# Mutations in a minibinder modelled against a ClbS/DfsB family four-helix bundle protein

The target, a ClbS/DfsB family protein from Chloroflexota (possibly one domain of it), has the sequence: MMTEPITTKAELLTAIEENWAALTATLDRLSEAQLTSIHDAQGWTIKDHLIHMSYWERSVVFFLQGQPRHEGLDVDEALYLTGDEDAVNEAIFHKHKATPLATARVHLEDMTQQLVSLLEPLSDEDLQKPYRAYLPDEPGEGDGPPAINVIYSNSAHHFAEHLAWIEALAARQG

The starting binder, of 82 residues, is: MIERMRELLEELKDLGPEVKELIERFLELYELLPEGDREIYRRYAEVRRELKEMLSKSDDPRAKEFVEEDKRIVEEARYRAR

Here is the predicted structure of the unmutated complex.
Amino acid sequence: MMTEPITTKAELLTAIEENWAALTATLDRLSEAQLTSIHDAQGWTIKDHLIHMSYWERSVVFFLQGQPRHEGLDVDEALYLTGDEDAVNEAIFHKHKATPLATARVHLEDMTQQLVSLLEPLSDEDLQKPYRAYLPDEPGEGDGPPAINVIYSNSAHHFAEHLAWIEALAARQG
Amino acid sequence: MIERMRELLEELKDLGPEVKELIERFLELYELLPEGDREIYRRYAEVRRELKEMLSKSDDPRAKEFVEEDKRIVEEARYRAR
Repeated sequence: MMTEPITTKAELLTAIEENWAALTATLDRLSEAQLTSIHDAQGWTIKDHLIHMSYWERSVVFFLQGQPRHEGLDVDEALYLTGDEDAVNEAIFHKHKATPLATARVHLEDMTQQLVSLLEPLSDEDLQKPYRAYLPDEPGEGDGPPAINVIYSNSAHHFAEHLAWIEALAARQG
Repeated sequence: MIERMRELLEELKDLGPEVKELIERFLELYELLPEGDREIYRRYAEVRRELKEMLSKSDDPRAKEFVEEDKRIVEEARYRAR
């Protein structure tokens, strides 16, 4: 799994492709029971991890289009702006936990395809611009990190982190 | 919420009745967030801000630890999903 710094568009796209392939290969080997019936300590099934990843990825799909992150997350702005990520994650979980597995998988795939399409016209220079260049009106101080760091953290890197947890969760039944 | 931060808040209740009441209100609102509405979120954000402001003025090392850890978490949360 990629844990190295990502500095170019080509590196980012490669990481997305490789980590997506690893994630989907694992999901394709698991039964519906493994994906929907085993709960981790937080009460999440593997499906809930997929939903979680899809909304965080949607937040950077929105970011790349100059749209608020909280709208992509489908989370109330006041909650988002607190910076309490555990609270945000629980809100997403509770709001979307009834989503059927097939819908969750399609949503994550659609968000990944949209992200790749949005990255296609961008240059390395575009991706090195700071966070604030994309969302100048978002409350808060400072310019933030290069956009590529935010995109990587909410896509390829996120896939790898949750894949490790998904594999551990699946092993409890498998 | 990180277990250490919850532990700090419980200990910080001994700073006085105003701090204790604000911590209790913060924790109560926190438990409502997963299924909260816009009003719950707004109240949580307000109480969270007031609590951080009150603790940032304290000389207590536990209050300083809470404020510094919260600042780190908030800044990182905007840019990294977990």

The site includes the target's stretch from Asp76 to Ala91, a loop around Glu138 to Pro145, and helical residues such as Trp56, Asn154 and His158. Initially, binder helix 3 lies against target Asp76, Leu79 and Thr82, while the binder's C-terminal tail reaches Tyr131, Trp56 and Asn154.

All structures and binding effects described here are computational predictions, with no experimental measurement behind them. Each candidate is compared with its parent, the best design up to that point. Mutated residues always belong to the binder.

## Tyrosine in place of Arg38

This mutation is predicted to be tolerated, and the parent stays. In helix 3, a salt bridge to target Asp76 gives way to a hydrogen bond and packing with the same residue. Although contacts also shift elsewhere, the salt bridge appears replaceable.

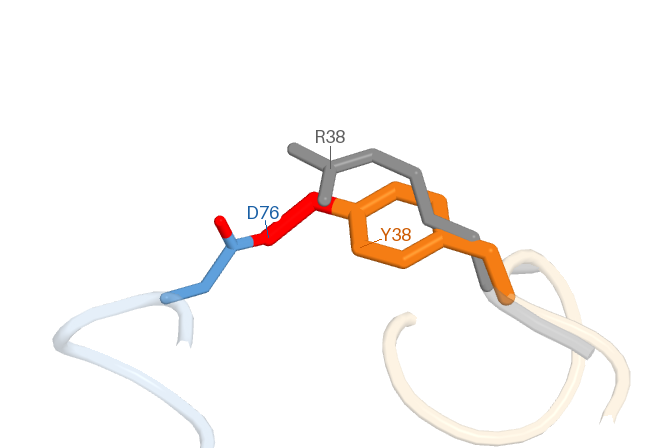
Tyrosine in place of Arg38 beside target Asp76, with the old binder overlaid on the new pose, the old side chain gray, the new one orange and target residues blue. Only one of the repeated predictions is pictured each time, with dashes for its possible hydrogen bonds; the description keeps to bonds found in a majority of the models.

## Serine in place of Tyr41 and glutamate in place of Tyr79

The pair brings a predicted gain and becomes the parent. In helix 3, Tyr41 lay against target Asp76 and Leu79, whereas serine's small hydroxyl side chain hydrogen-bonds to Asp76. In the tail, glutamate trades tyrosine's packing around target Tyr131, Pro145 and Val150 for contact with Asn149, keeping the backbone hydrogen bond to Asn154.

The pose shifts, bringing binder Tyr30 against target Thr82 and Asp84. Removing bulky rings may permit this new seating, but neither mutation can be credited alone.

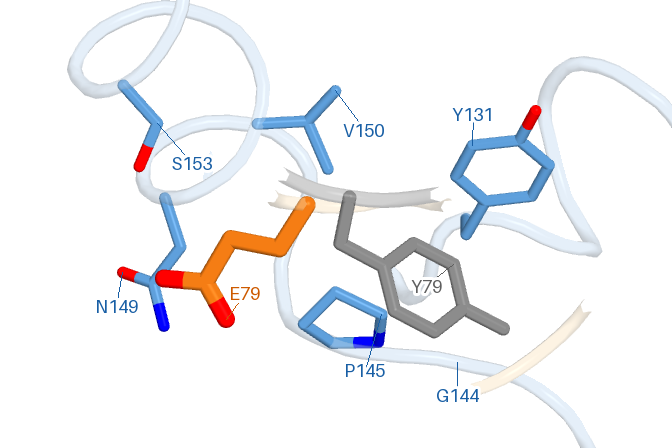
Glutamate in place of Tyr79, with target Tyr131, Pro145, Asn149 and Val150 among the residues drawn.

## Phenylalanine in place of Tyr30, histidine in place of Tyr44 and serine in place of Glu79

This candidate ranks far worse and is dropped. It has no reliable pose, so only the parent's contacts offer guidance. Phenylalanine lacks the hydroxyl with which Tyr30, in helix 2, can bond to target Asp84; histidine presents a smaller, more polar ring to Thr82; and serine has less reach toward Asn149. Any of these could matter.

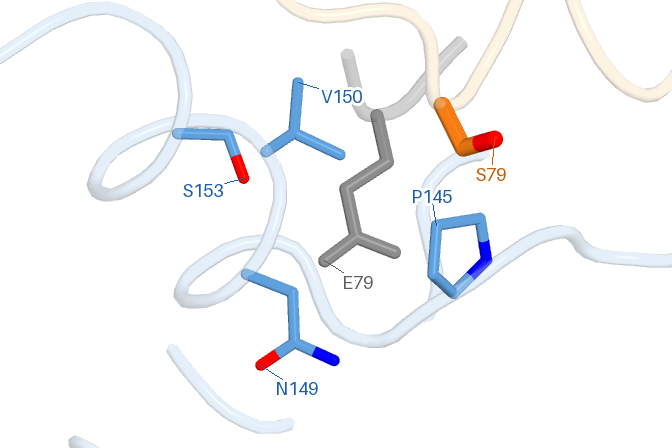
Serine in place of Glu79, with target Pro145, Asn149, Val150 and Ser153.

## Proline in place of Asp37

Predicted binding is essentially unchanged, so the parent is retained. This loop residue only grazed target Asp76, and proline makes no lasting contact. Binder Ile2 loses its contact with target Asp84 amid other rearrangements, without evident net cost.

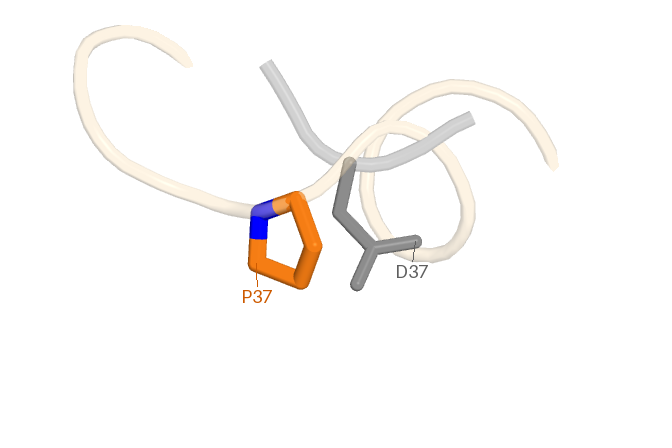
Proline in place of Asp37, with no target residue near enough to draw.

## Proline in place of Arg80

A large predicted loss follows, and the mutation is discarded. Arg80 formed a salt bridge with target Glu85, and the candidate cannot be placed with confidence. Besides removing the charge, proline restricts the backbone, which may disturb the neighbouring tail residues at target Asn154.

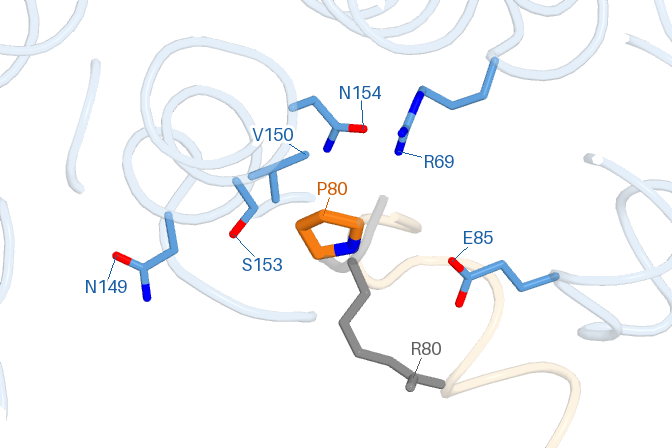
Proline in place of Arg80, with nearby target residues including Glu85, Ser153 and Asn154.

## Leucine in place of Ile2 and phenylalanine in place of Tyr30

Together these are predicted to be damaging and are not kept. Near the N-terminus, leucine loses Ile2's contact with target Asp84. Phe30 merely brushes Asp84, without tyrosine's hydrogen bond or its packing against Thr82. Since the Ile2 contact disappeared harmlessly in the Pro37 candidate, the missing hydroxyl is the likelier cause, though it is not tested alone.

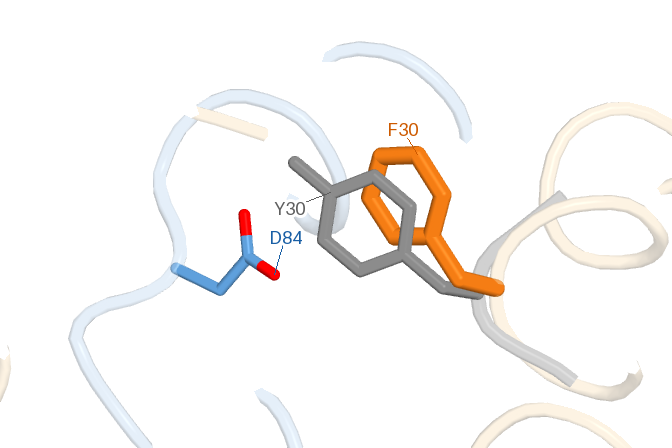
Phenylalanine in place of Tyr30 beside target Asp84, with the old binder overlaid on the new pose.

## Alanine in place of Leu33, tyrosine in place of Arg38 and glycine in place of Ala77

The combination is predicted to bind far worse and is set aside. No dependable pose emerges. Tyr38 was tolerated in the starting design, which directs suspicion to the others: alanine shortens a helix 2 side chain that met target Leu79, and glycine may loosen helix 4 just before the tail.

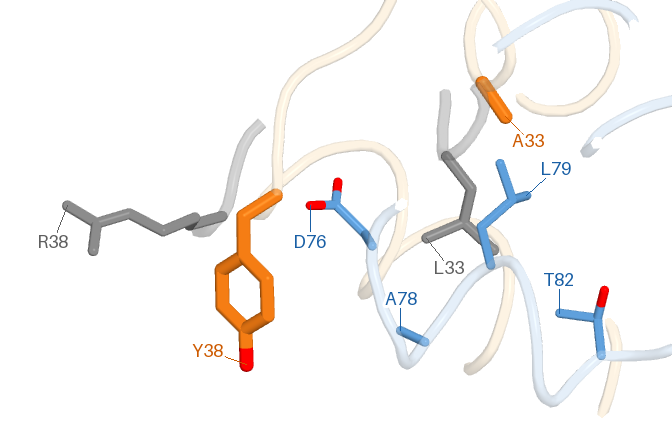
Tyrosine in place of Arg38 and alanine in place of Leu33, with target Asp76, Ala78, Leu79 and Thr82.

## Leucine in place of Tyr44 and asparagine in place of Arg82

These mutations rank far below the parent, which stands. The binder's placement becomes uncertain. Leucine removes the flat ring that rested on target Thr82, and asparagine removes the terminal positive side chain. In the parent, Arg82 bonds to target His52 through its backbone, which asparagine could also do, so position 44 is a plausible but unproven cause.

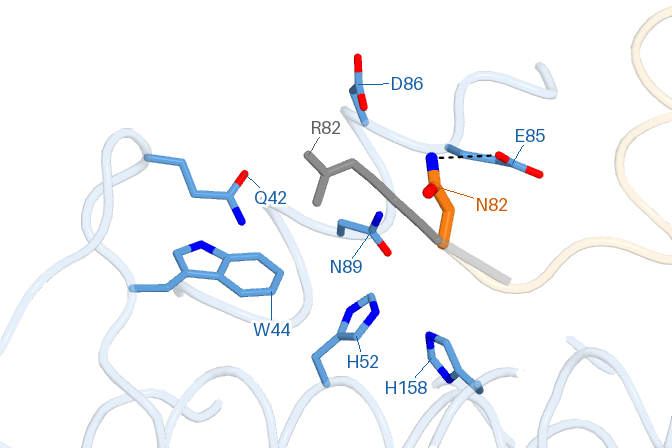
Asparagine in place of Arg82, with target residues including His52, Glu85, Asn89 and His158.

## Tyrosine in place of Phe66

This mutation is predicted to be advantageous and is carried forward. Neither ring, in helix 4, contacts the target consistently. Binder Arg48 gains a hydrogen bond to the backbone of target Leu81, suggesting an indirect effect through the binder's own helix packing.

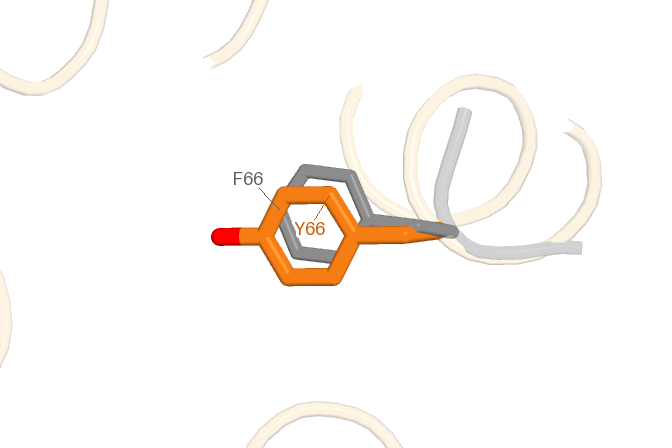
Tyrosine in place of Phe66, with no target residue within drawing range.

## Phenylalanine in place of Tyr44

The candidate ranks better and becomes the parent. Both rings rest against target Thr82, so the contacts alone do not explain the gain. Tyr44 lost its hydrogen bond to target Asp84 when the pose shifted, and dropping the hydroxyl may avoid burying a polar group that has no partner.

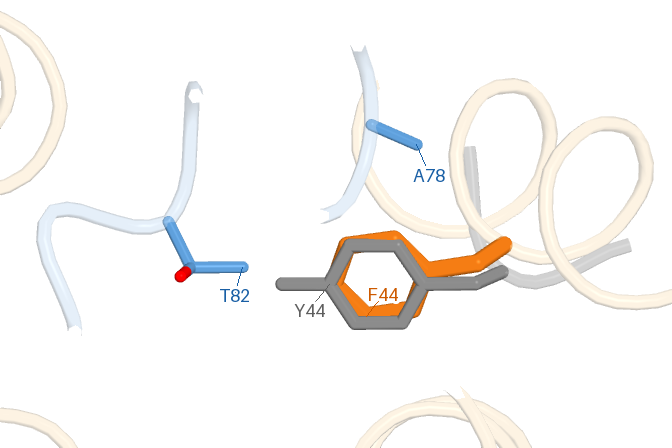
Phenylalanine in place of Tyr44, beside target Ala78 and Thr82.

## Isoleucine in place of both Leu33 and Phe44

This pair is predicted to be severely damaging and is abandoned. The model finds no trustworthy pose. Isoleucine stays hydrophobic but branches close to the backbone, which may spoil the fit against target Leu79, Thr82 or both. Greasiness alone seems insufficient here.

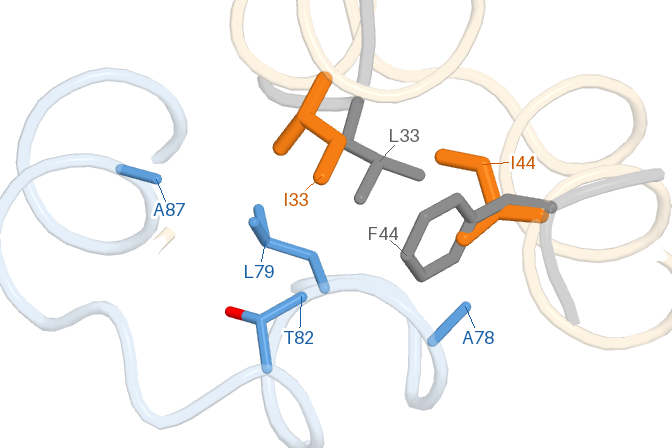
Isoleucine in place of Leu33 and Phe44, overlaid on the parent's pose with target Ala78, Leu79, Thr82 and Ala87.

## Asparagine in place of both Phe44 and Lys71

The result is a large predicted loss, leaving the parent in place. The binding geometry is again unresolved. A small polar amide replaces the ring at target Thr82, while helix 4 loses a long, positive side chain beside target Glu141. Their effects cannot be separated.

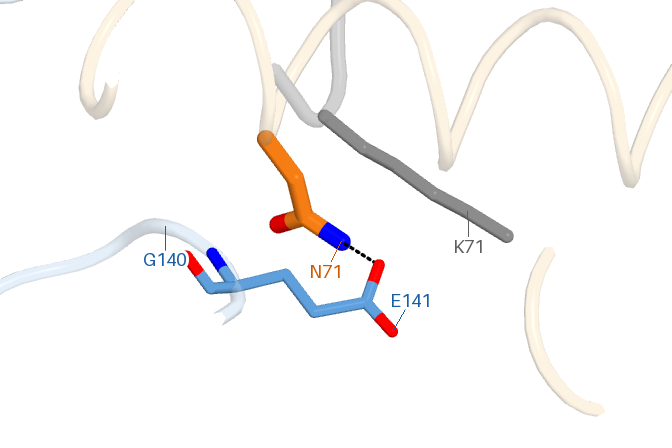
Asparagine in place of Lys71, near target Gly140 and Glu141.

## Methionine in place of Leu8 and tyrosine in place of Phe44

This candidate is predicted to bind much worse and is not adopted. Position 8, in helix 1, makes no regular target contact before or after. Tyr44 meets target Ala78 as well as Thr82, but binder Pro34, Arg48 and Ile73 lose contacts with target Ala87, Leu81 and Thr82, respectively. The restored hydroxyl may unsettle the surrounding interface.

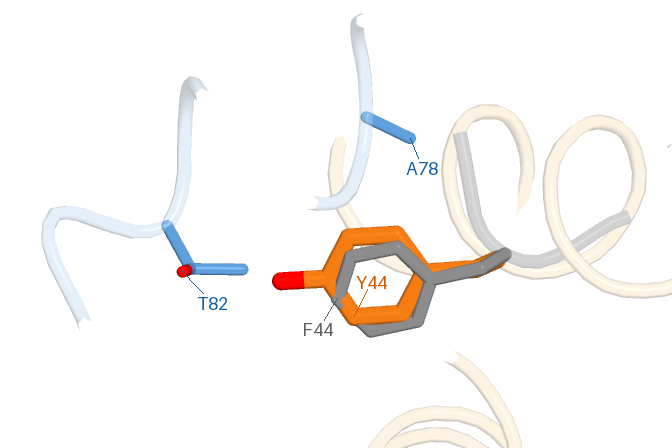
Tyrosine in place of Phe44, beside target Ala78 and Thr82.

## Methionine in place of Leu8

Alone, this mutation ranks about level with the parent, which is kept. The residue remains clear of the target, and binder Arg80 regains its salt bridge to target Glu85 without evident benefit. The preceding loss therefore points to Tyr44, although methionine could amplify its effect.

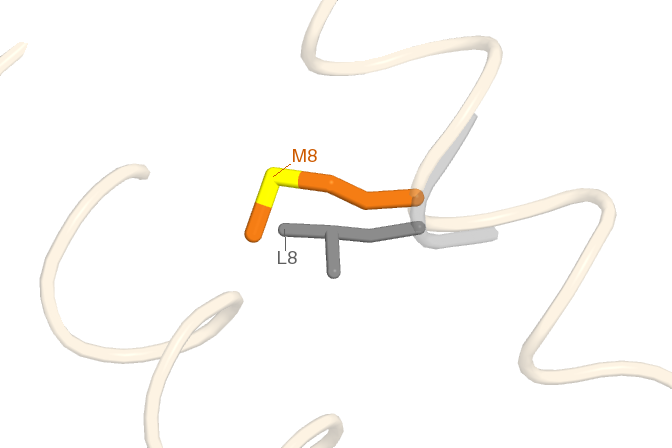
Methionine in place of Leu8, with no target residue close enough to appear.

## Glutamate in place of Arg43, arginine in place of Met54 and leucine in place of Val74

These mutations give a predicted gain and are carried forward. Positions 43 and 54, in helix 3, have no persistent target contact in either form. In helix 4, valine touched target Leu81, and the longer leucine also reaches Tyr80. Broader hydrophobic packing is a reasonable explanation, but the other mutations may contribute.

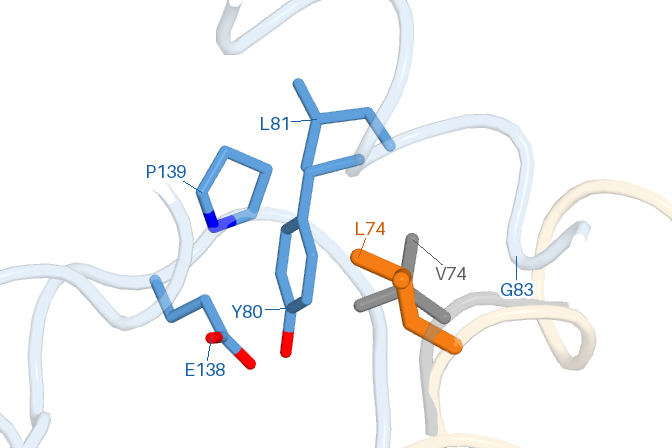
Leucine in place of Val74, with target residues including Tyr80, Leu81 and Gly83.

## What the predictions favor

That last candidate is the best overall, ranking far above the start with a confidently modelled interface. It carries Ser41, Glu43, Phe44, Arg54, Tyr66, Leu74 and Glu79, and its sequence is: MIERMRELLEELKDLGPEVKELIERFLELYELLPEGDREISREFAEVRRELKERLSKSDDPRAKEYVEEDKRILEEARERAR

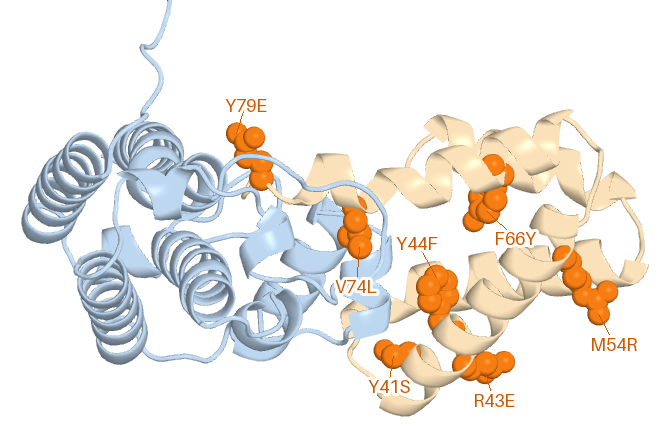
The final complex, with the target pale blue, the binder pale orange and side chains that differ from the start as orange spheres.

The predictions favor close hydrophobic packing over target Leu79 to Thr82, supplied by binder Leu33, Phe44, Ile73 and Leu74. Phenylalanine is the best-supported choice at position 44, where every candidate with a nonaromatic residue or histidine fares badly, always alongside other mutations. Around this patch, the favored design offers hydroxyls to target aspartates, Tyr30 to Asp84 and Ser41 to Asp76, while Arg48 bonds to the Leu81 backbone. Tyrosine is also preferred at position 66, apparently indirectly.

The binder's C-terminal end supplies the other anchor. Arg78, never varied, pairs with target Glu138 and bonds to the adjoining loop backbone. Glu79 and Ala81 make backbone hydrogen bonds with target Asn154, with the small alanine fitting against Trp56 and His158, and Arg80 and Arg82 meet target Glu85 and Glu161.

The predictions argue against proline at position 80 and a hydroxyl on the ring at 44. More tentatively, they discourage removing the hydroxyl of Tyr30 or reshaping Leu33.